Client: A loop leucine, flanked by valine and serine, sits in the site this antibody Fv covers on bacterial redox-active disulfide protein 2.

The target is: MIQVKILGTGCAKCNQLADAVKALIAADSIVAEVEKVEDIQKIMSYNVLSTPALVVDGEVRASGRVPSADELRSLLSPKAKGCCCKGSSGSSCC

The starting design is: VH: QVQLVESGAEVKKPGSSVKVSCKASGGNFRNSAFSWVRQAPGQGPEWMGGIQALKGFAKYAPKFQGRVTITADDFAGTVYMELSSLRSEDTAMYYCAKIDFENYDWVFGVWGKGTTVTVSS VL: QSVLTQPPSVSAAPGQKVTISCSGSSSNIGSSDVSWYQQLPGTAPKLLIYDNDERPSGIPDRFSGSKSGTSATLGITGLQTGDEADYYCGTLDSREIDYYVFGGGTKLTVL

The predicted pose of the binder on its target:
């Protein structure tokens, strides 16, 4: 289950990001929990300088913008190659 | 009304460091984020990095990573930027600017009037 | 070279219209909203346009912005001599970590 947090004080862009994320989760049948974080001091407990911000499994993936639907799909997915995978030289996936 | 005032102009030699301060007044310093932006003569601005005052989290542009340090002092209401290993191309006007969480963009709506750092041999 | 490309200068007579372009890529203008800044001689930059086309309070409606694909445009109508300034676009670049980038600037000459 993916843990998704939307950081923002209830602004229009913050709602736009939340709506886009929820729509994508529904469309792609993603198993995720979505929470809005609206308290400014809780927002500032994350490594962000601006809002809205997208946090996925505790990692800030975007801040200060609303990504496109295509980018959001990538940002909500596990990395296609975040860790190395075996080639002839040998590597590990994390 | 938020006002930002940078420290006075400085002349430095290559290889040294400079530390510029920015005193913020008229707002809630703890609930604010700030950026440092420089502008070399005849050129466009460059974002160097920013800091959010509550937790002291700083973020730097890749170009300046490793040479710049940004800090905040809540008691003094002041943000600092230190740039090390100075070169002649670091000669510029240095601005502090407030990042506006309520306008929800990387929007620099409040700027200091800037301070000059001159690096000469 | 700037990540965001602007023409180095534009000019037009008082009362006329001018546009200033800002060209980027999918990692910046294509994925993030654009702001525009005006810098009068000897002053700090001033926010002119945010969120691609929104004006802060106090900015007259003869200043406008738009974005299409990986390009943004600032439009100025009814040019006045007081509009003579440098103009910069700005946005986030997301290639590694989101960080802010500015264009190289456009000098507007009125006359």
């Amino acid at each position: 289950m993916i843990q998704v947090k939307i950081l923002g004080t209830g602004c229009a862009k913050c709602n736009q990001l939340a709506d886009a994320v929820k729509a994508l989760i529904a469309a792609d049948s993603i198993v995720a929990e979505v929470e809005k974080v609206e308290d400014i001091q809780k927002i500032m407990s994350y490594n962000v300088l601006s809002t809205p911000a997208l946090v996925v499994d505790g990692e800030v993936r975007a801040s200060g913008r609303v990504p496109s639907a295509d980018e959001l799909r990538s940002l909500l997915s596990p990395k296609a190659k975040g860790c190395c995978c075996k080639g002839s030289s040998g590597s590990s996936c994390c | 009304q938020v006002q930002l005032v940078e420290s006075g102009a400085e002349v430095k030699k290559p290889g040294s460091s400079v530390k510029v301060s920015c005193k913020a007044s008229g707002g809630n310093f703890r609930n604010s984020a700030f950026s440092w932006v420089r502008q070399a003569p005849g050129q466009g601005p460059e974002w160097m990095g920013g800091i959010q005052a509550l937790k002291g989290f700083a973020k730097y542009a890749p170009k300046f990573q490793g040479r710049v340090t940004i800090t905040a002092d809540d008691f003094a209401g002041t943000v600092y930027m230190e740039l090390s290993s100075l070169r002649s191309e670091d000669t510029a006007m240095y601005y502090c600017a407030k990042i506006d969480f309520e306008n929800y963009d990387w929007v620099f709506g409040v700027w200091g009037k800037g301070t000059t750092v001159t690096v000469s041999s | 070279q700037s990540v965001l490309t602007q023409p180095p200068s534009v000019s037009a007579a008082p009362g006329q219209k001018v546009t200033i372009s800002c060209s980027g890529s999918s990692s910046n203008i294509g994925s993030s909203d654009v702001s525009w800044y005006q810098q009068l001689p000897g002053t700090a930059p001033k926010l002119l346009i945010y969120d691609n086309d929104e004006r802060p309070s106090g900015i007259p409606d003869r200043f406008s912005g738009s974005k299409s694909g990986t390009s943004a445009t600032l439009g100025i109508t009814g040019l006045q001599t007081g509009d003579e300034a440098d103009y910069y676009c700005g946005t986030l670049d997301s290639r590694e970590i989101d960080y802010y980038v500015f264009g190289g600037g456009t000098k507007l000459t009125v006359l």

How do they meet?

Consultant: All structures and binding effects here are computed, not measured. Antibody residues carry H: or L: and are numbered sequentially along each chain; target residues have no prefix. H:Phe101 lies against Ile40, Met44, Leu49 and Ser50, CDR-H2 covers the region around Met44, and aspartates pair with Lys13 and Arg65.

Client: What does the first round, H:D105Y + L:D98K, do?

Consultant: The pair is predicted to be harmful. In CDR-H3, tyrosine trades the Lys13 salt bridge for broader packing. In CDR-L3, lysine puts a positive charge beside Arg65, the aspartate's former partner. Repulsion is plausible, but neither change is isolated.

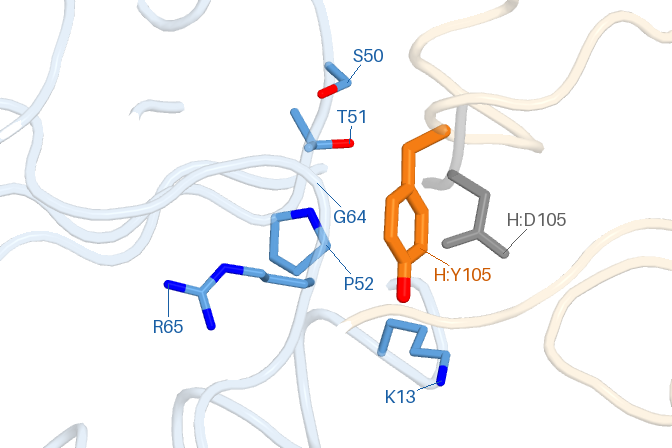
H:D105Y is shown near Lys13, Thr51 and Pro52, with the old side chain overlaid in gray, the new one orange and the target blue. The close-ups each come from a single predicted structure, whose polar contacts are dashed; some don't hold up in repeat predictions, and the text doesn't count them.

Client: And H:L54E + L:S31L?

Consultant: The calculation disfavors it. In CDR-H2, glutamate keeps leucine's contact with Met44 but loses Gln41, while L:Leu31, like the serine, only grazes the target. Reduced packing may be the cost.

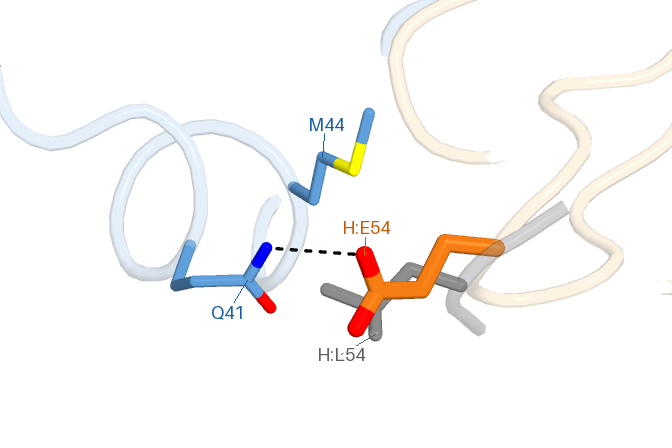
H:L54E appears beside Gln41 and Met44.

Client: How about H:I51Y + L:S32Q?

Consultant: This is predicted to be harmful. H:Tyr51 stays at the fringe of Leu49, and L:Gln32 gains packing against Arg65, but H:Gln52 loses Leu49. These contacts offer no clear explanation.

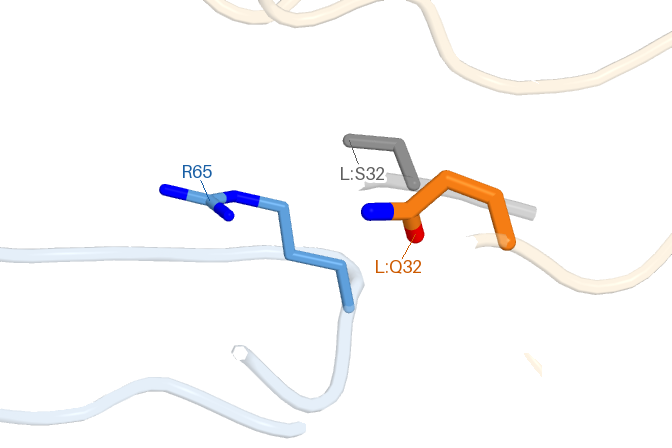
L:S32Q is drawn with Arg65.

Client: What happens with H:I99V in CDR-H3?

Consultant: It is predicted to be harmless, with no gain, so the starting design remains the baseline. Isoleucine only brushes Leu49 and Ser50, so there is probably little to lose.

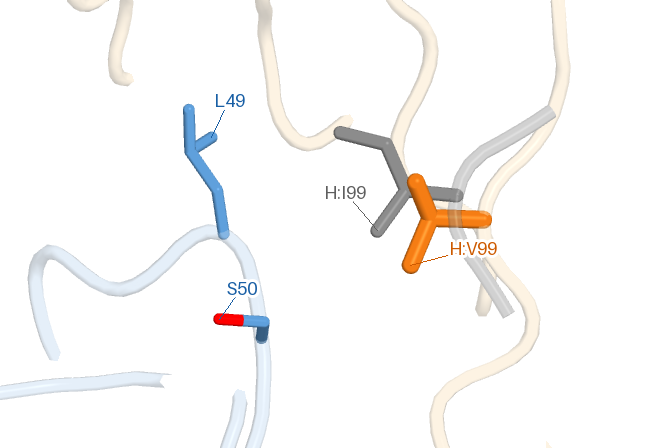
H:I99V is shown near Leu49 and Ser50.

Client: And H:F57M in CDR-H2?

Consultant: The calculation favors it, and it becomes the baseline. Both side chains rest on Asn47. Nearby, H:Gln52 moves its hydrogen bond from the backbone of Tyr46 to that of Val48, while H:Trp106 loses its bond to Ser50. Flexible methionine may let the loop settle better.

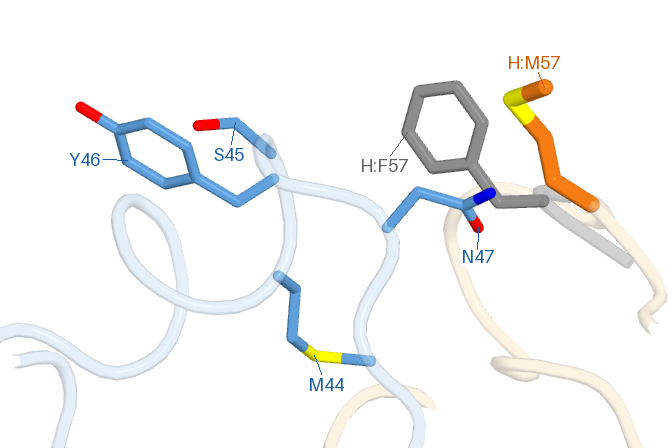
H:F57M appears with the stretch from Met44 to Asn47.

Client: What about H:D105P?

Consultant: It is predicted to be harmless, though it is not kept. Proline still touches Lys13 without the salt bridge, suggesting that this charge pair is dispensable.

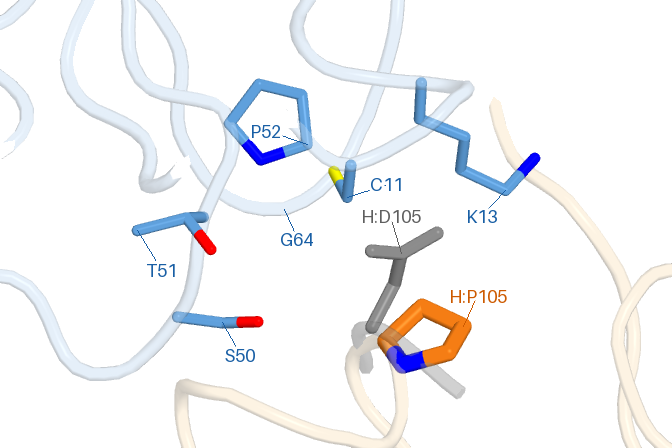
H:D105P is drawn near Lys13, Ser50 and Thr51.

Client: How does L:D98E fare?

Consultant: It is strongly disfavored by the calculation. In this baseline, L:Asp98 hydrogen-bonds to Ser63 and the Leu49 backbone. Glutamate yields no reliable pose, so poor fit of its longer side chain is only a guess.

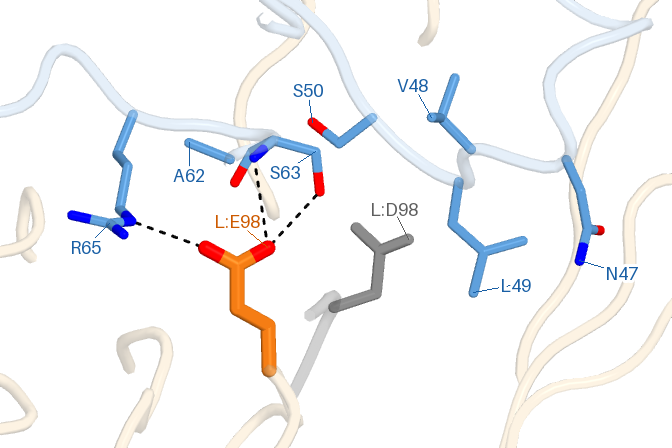
L:D98E is shown with Leu49, Ser63 and Arg65.

Client: And H:K55Y in CDR-H2?

Consultant: This change is predicted to be helpful and joins the baseline. Lysine simply leans on Met44; tyrosine also covers Ser45 and hydrogen-bonds to the Gln41 backbone. A ring tipped with a hydroxyl seems to suit this helix surface.

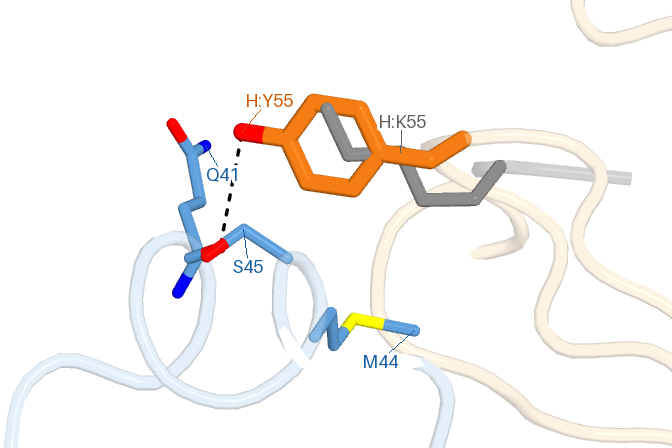
H:K55Y appears beside Gln41, Met44 and Ser45.

Client: What does H:Q52F do in the same loop?

Consultant: It is predicted to be very harmful. Phenylalanine contacts Met44, Asn47 and Val48 but cannot make glutamine's hydrogen bond to the Met44 backbone, and the pose shifts. That bond probably helps position the loop.

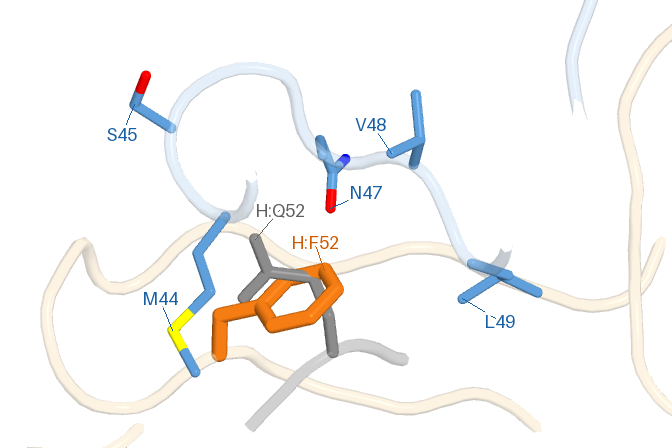
H:Q52F is drawn with Met44, Asn47 and Val48.

Client: How about H:D105G + H:W106F?

Consultant: The calculation favors this CDR-H3 pair, and both carry forward. Glycine gives up the Lys13 salt bridge, while phenylalanine preserves tryptophan's packing against Leu49 and Ser50. A smaller ring on a more flexible loop may fit better, but neither change can be credited alone.

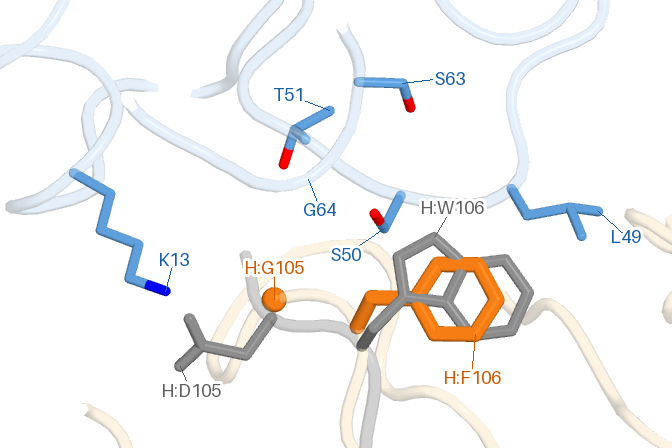
H:D105G + H:W106F is shown near Lys13, Leu49 and Ser50.

Client: And L:I97E in CDR-L3?

Consultant: That is predicted to be harmful. Isoleucine lies against Arg61 and Ala62 on a target strand, whereas glutamate finds no lasting contact. Nonpolar packing apparently serves better here than a charge opposite to the arginine's.

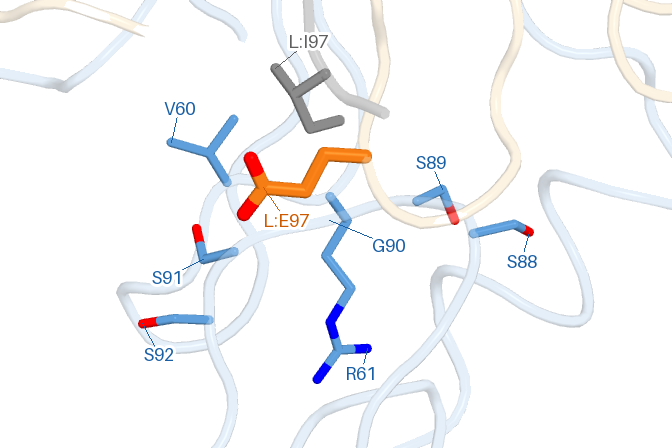
L:I97E appears with Val60, Arg61 and the stretch from Ser88 to Ser92.

Client: What about H:L54F?

Consultant: The prediction is neutral, so leucine stays. Both residues cover Gln41 and Met44, and the larger ring reaches nothing new.

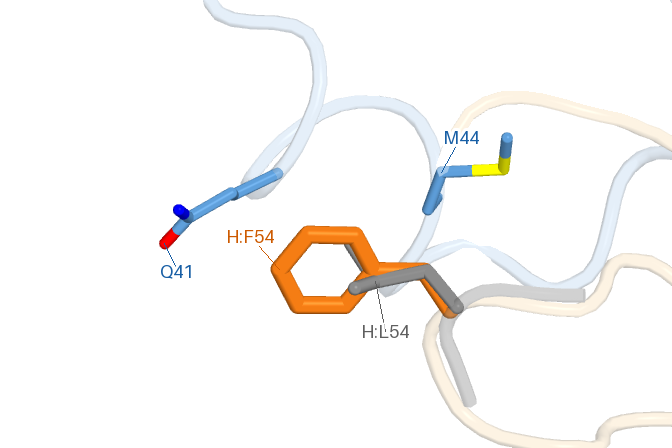
H:L54F is drawn beside Gln41 and Met44.

Client: How does the round with H:G105I + L:D98E go?

Consultant: It is disfavored by the calculation. Isoleucine, like glycine, hardly reaches the target. Glutamate retains aspartate's hydrogen bonds and adds bonding to Ser50, but L:Ser31 and L:Leu92 lose their hold on Arg65. The extra length may disturb its neighbors, although the pairing leaves the cause uncertain.

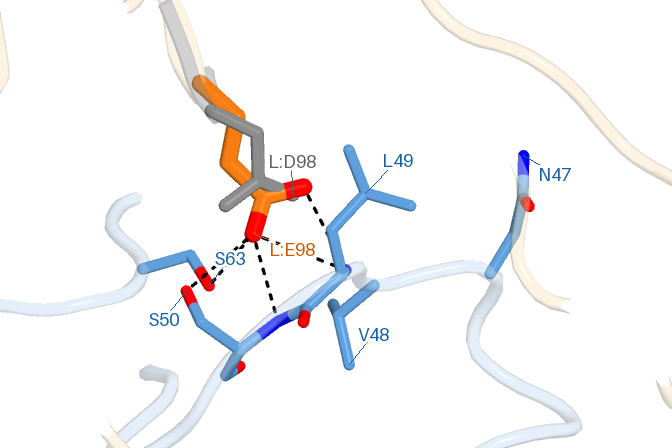
L:D98E is shown with Leu49, Ser50 and Ser63.

Client: And H:E102K in CDR-H3?

Consultant: The charge reversal is predicted to be harmless, and the baseline stands. Glutamate only skims the target, and lysine bonds to Thr9 through its own backbone, so side-chain charge seems unimportant here.

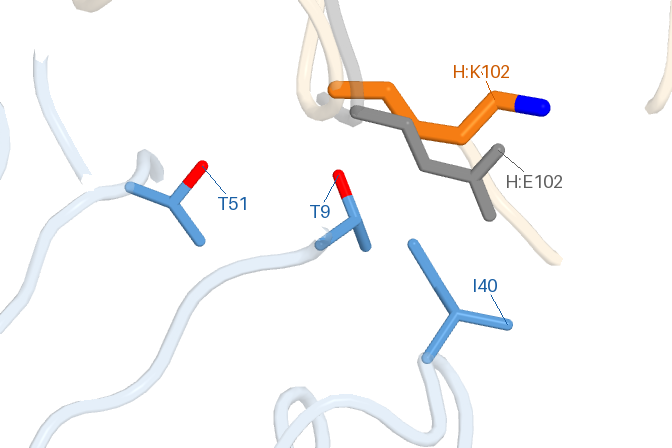
H:E102K appears near Thr9, Ile40 and Thr51.

Client: What does H:G50P do in CDR-H2?

Consultant: The calculation strongly disfavors it. Neither residue does more than brush Leu49, yet H:Phe101 loses contact with Val48 and Ser50, along with its backbone hydrogen bond to Thr51. Proline's constrained backbone may distort the site from a distance.

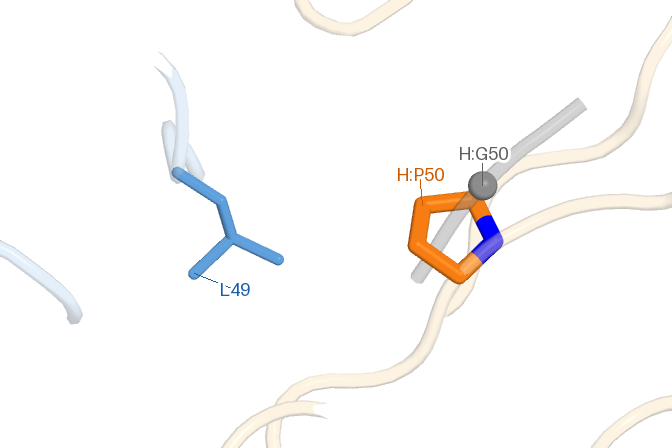
H:G50P is drawn with Leu49.

Client: How about L:L92H in CDR-L3?

Consultant: It is predicted to be harmful. Leucine spans Gly64 and Arg65; histidine keeps only Arg65, and H:Phe106 comes away from Leu49. The polar ring probably fits this packed region less well.

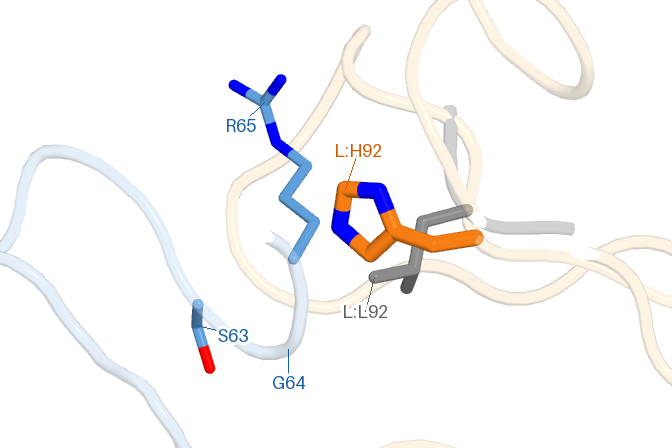
L:L92H is shown beside Ser63, Gly64 and Arg65.

Client: And L:D98T?

Consultant: This is predicted to be very harmful. Aspartate's bonds to Ser63 and the Leu49 backbone vanish, with no stable contact replacing them, and L:Ile97 loses Arg61 and Ala62. Branched, neutral threonine apparently cannot stand in for the carboxylate.

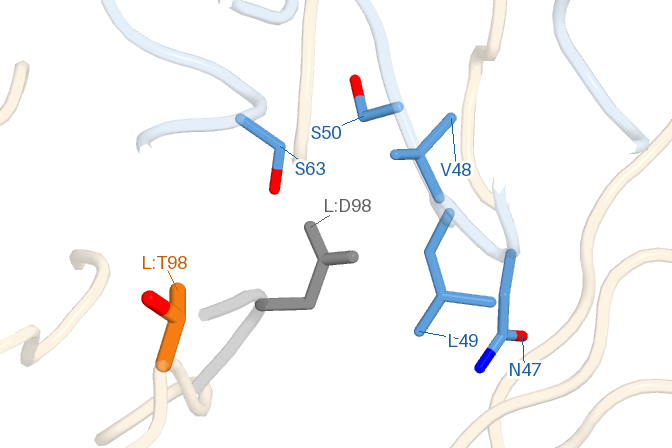
L:D98T appears near Leu49, Ser50 and Ser63.

Client: What about L:S31R in CDR-L1?

Consultant: It is predicted to be harmless but no better, and is not adopted. A salt bridge to Glu71 replaces serine's backbone hydrogen bond to Arg65, seemingly an even trade.

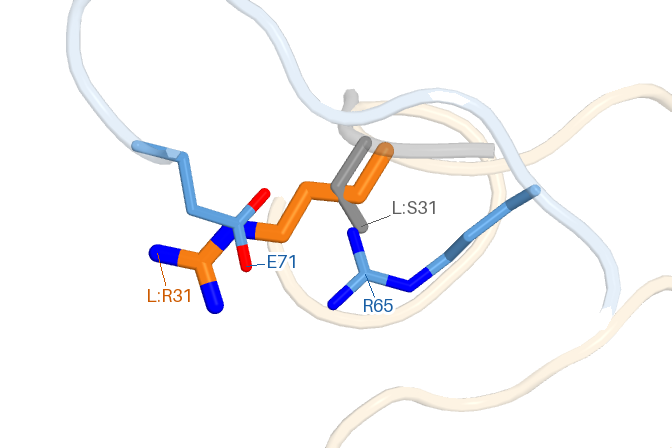
L:S31R is drawn with Arg65 and Glu71.

Client: Which design comes out best?

Consultant: The one carrying H:F57M + H:K55Y + H:D105G + H:W106F. The calculation strongly favors it over the start and models its interface with confidence.

Its sequence is: VH: QVQLVESGAEVKKPGSSVKVSCKASGGNFRNSAFSWVRQAPGQGPEWMGGIQALYGMAKYAPKFQGRVTITADDFAGTVYMELSSLRSEDTAMYYCAKIDFENYGFVFGVWGKGTTVTVSS VL: QSVLTQPPSVSAAPGQKVTISCSGSSSNIGSSDVSWYQQLPGTAPKLLIYDNDERPSGIPDRFSGSKSGTSATLGITGLQTGDEADYYCGTLDSREIDYYVFGGGTKLTVL

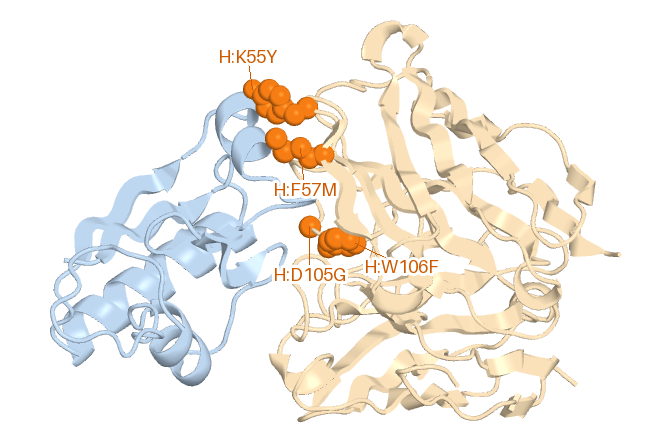
The whole complex shows the target in pale blue and the binder in pale orange, with changed side chains as orange spheres.

Client: So what does this target want from a binder?

Consultant: The predictions favor hydrophobic cover from Ile40 to Thr51, with H:Phe101 spanning the patch and H:Phe106, H:Trp47 and H:Ala33 around Leu49. Along the helix they favor H:Tyr55, with leucine or phenylalanine at H:54, and beside Asn47, H:Met57. Aliphatic L:Ile97 and L:Leu92 suit the stretch from Arg61 to Arg65.

They also favor closely fitted polar groups that reach the target's backbone: H:Gln52 at Met44 and L:Asp98 at Leu49. Lys13 keeps L:Asp33 and L:Asp51 as partners, so H:105 needs no charge, and peripheral H:102 and L:31 tolerate basic residues. The predictions argue against proline at H:50, phenylalanine at H:52, glutamate at L:97, histidine at L:92 and every tested replacement of L:Asp98, even glutamate.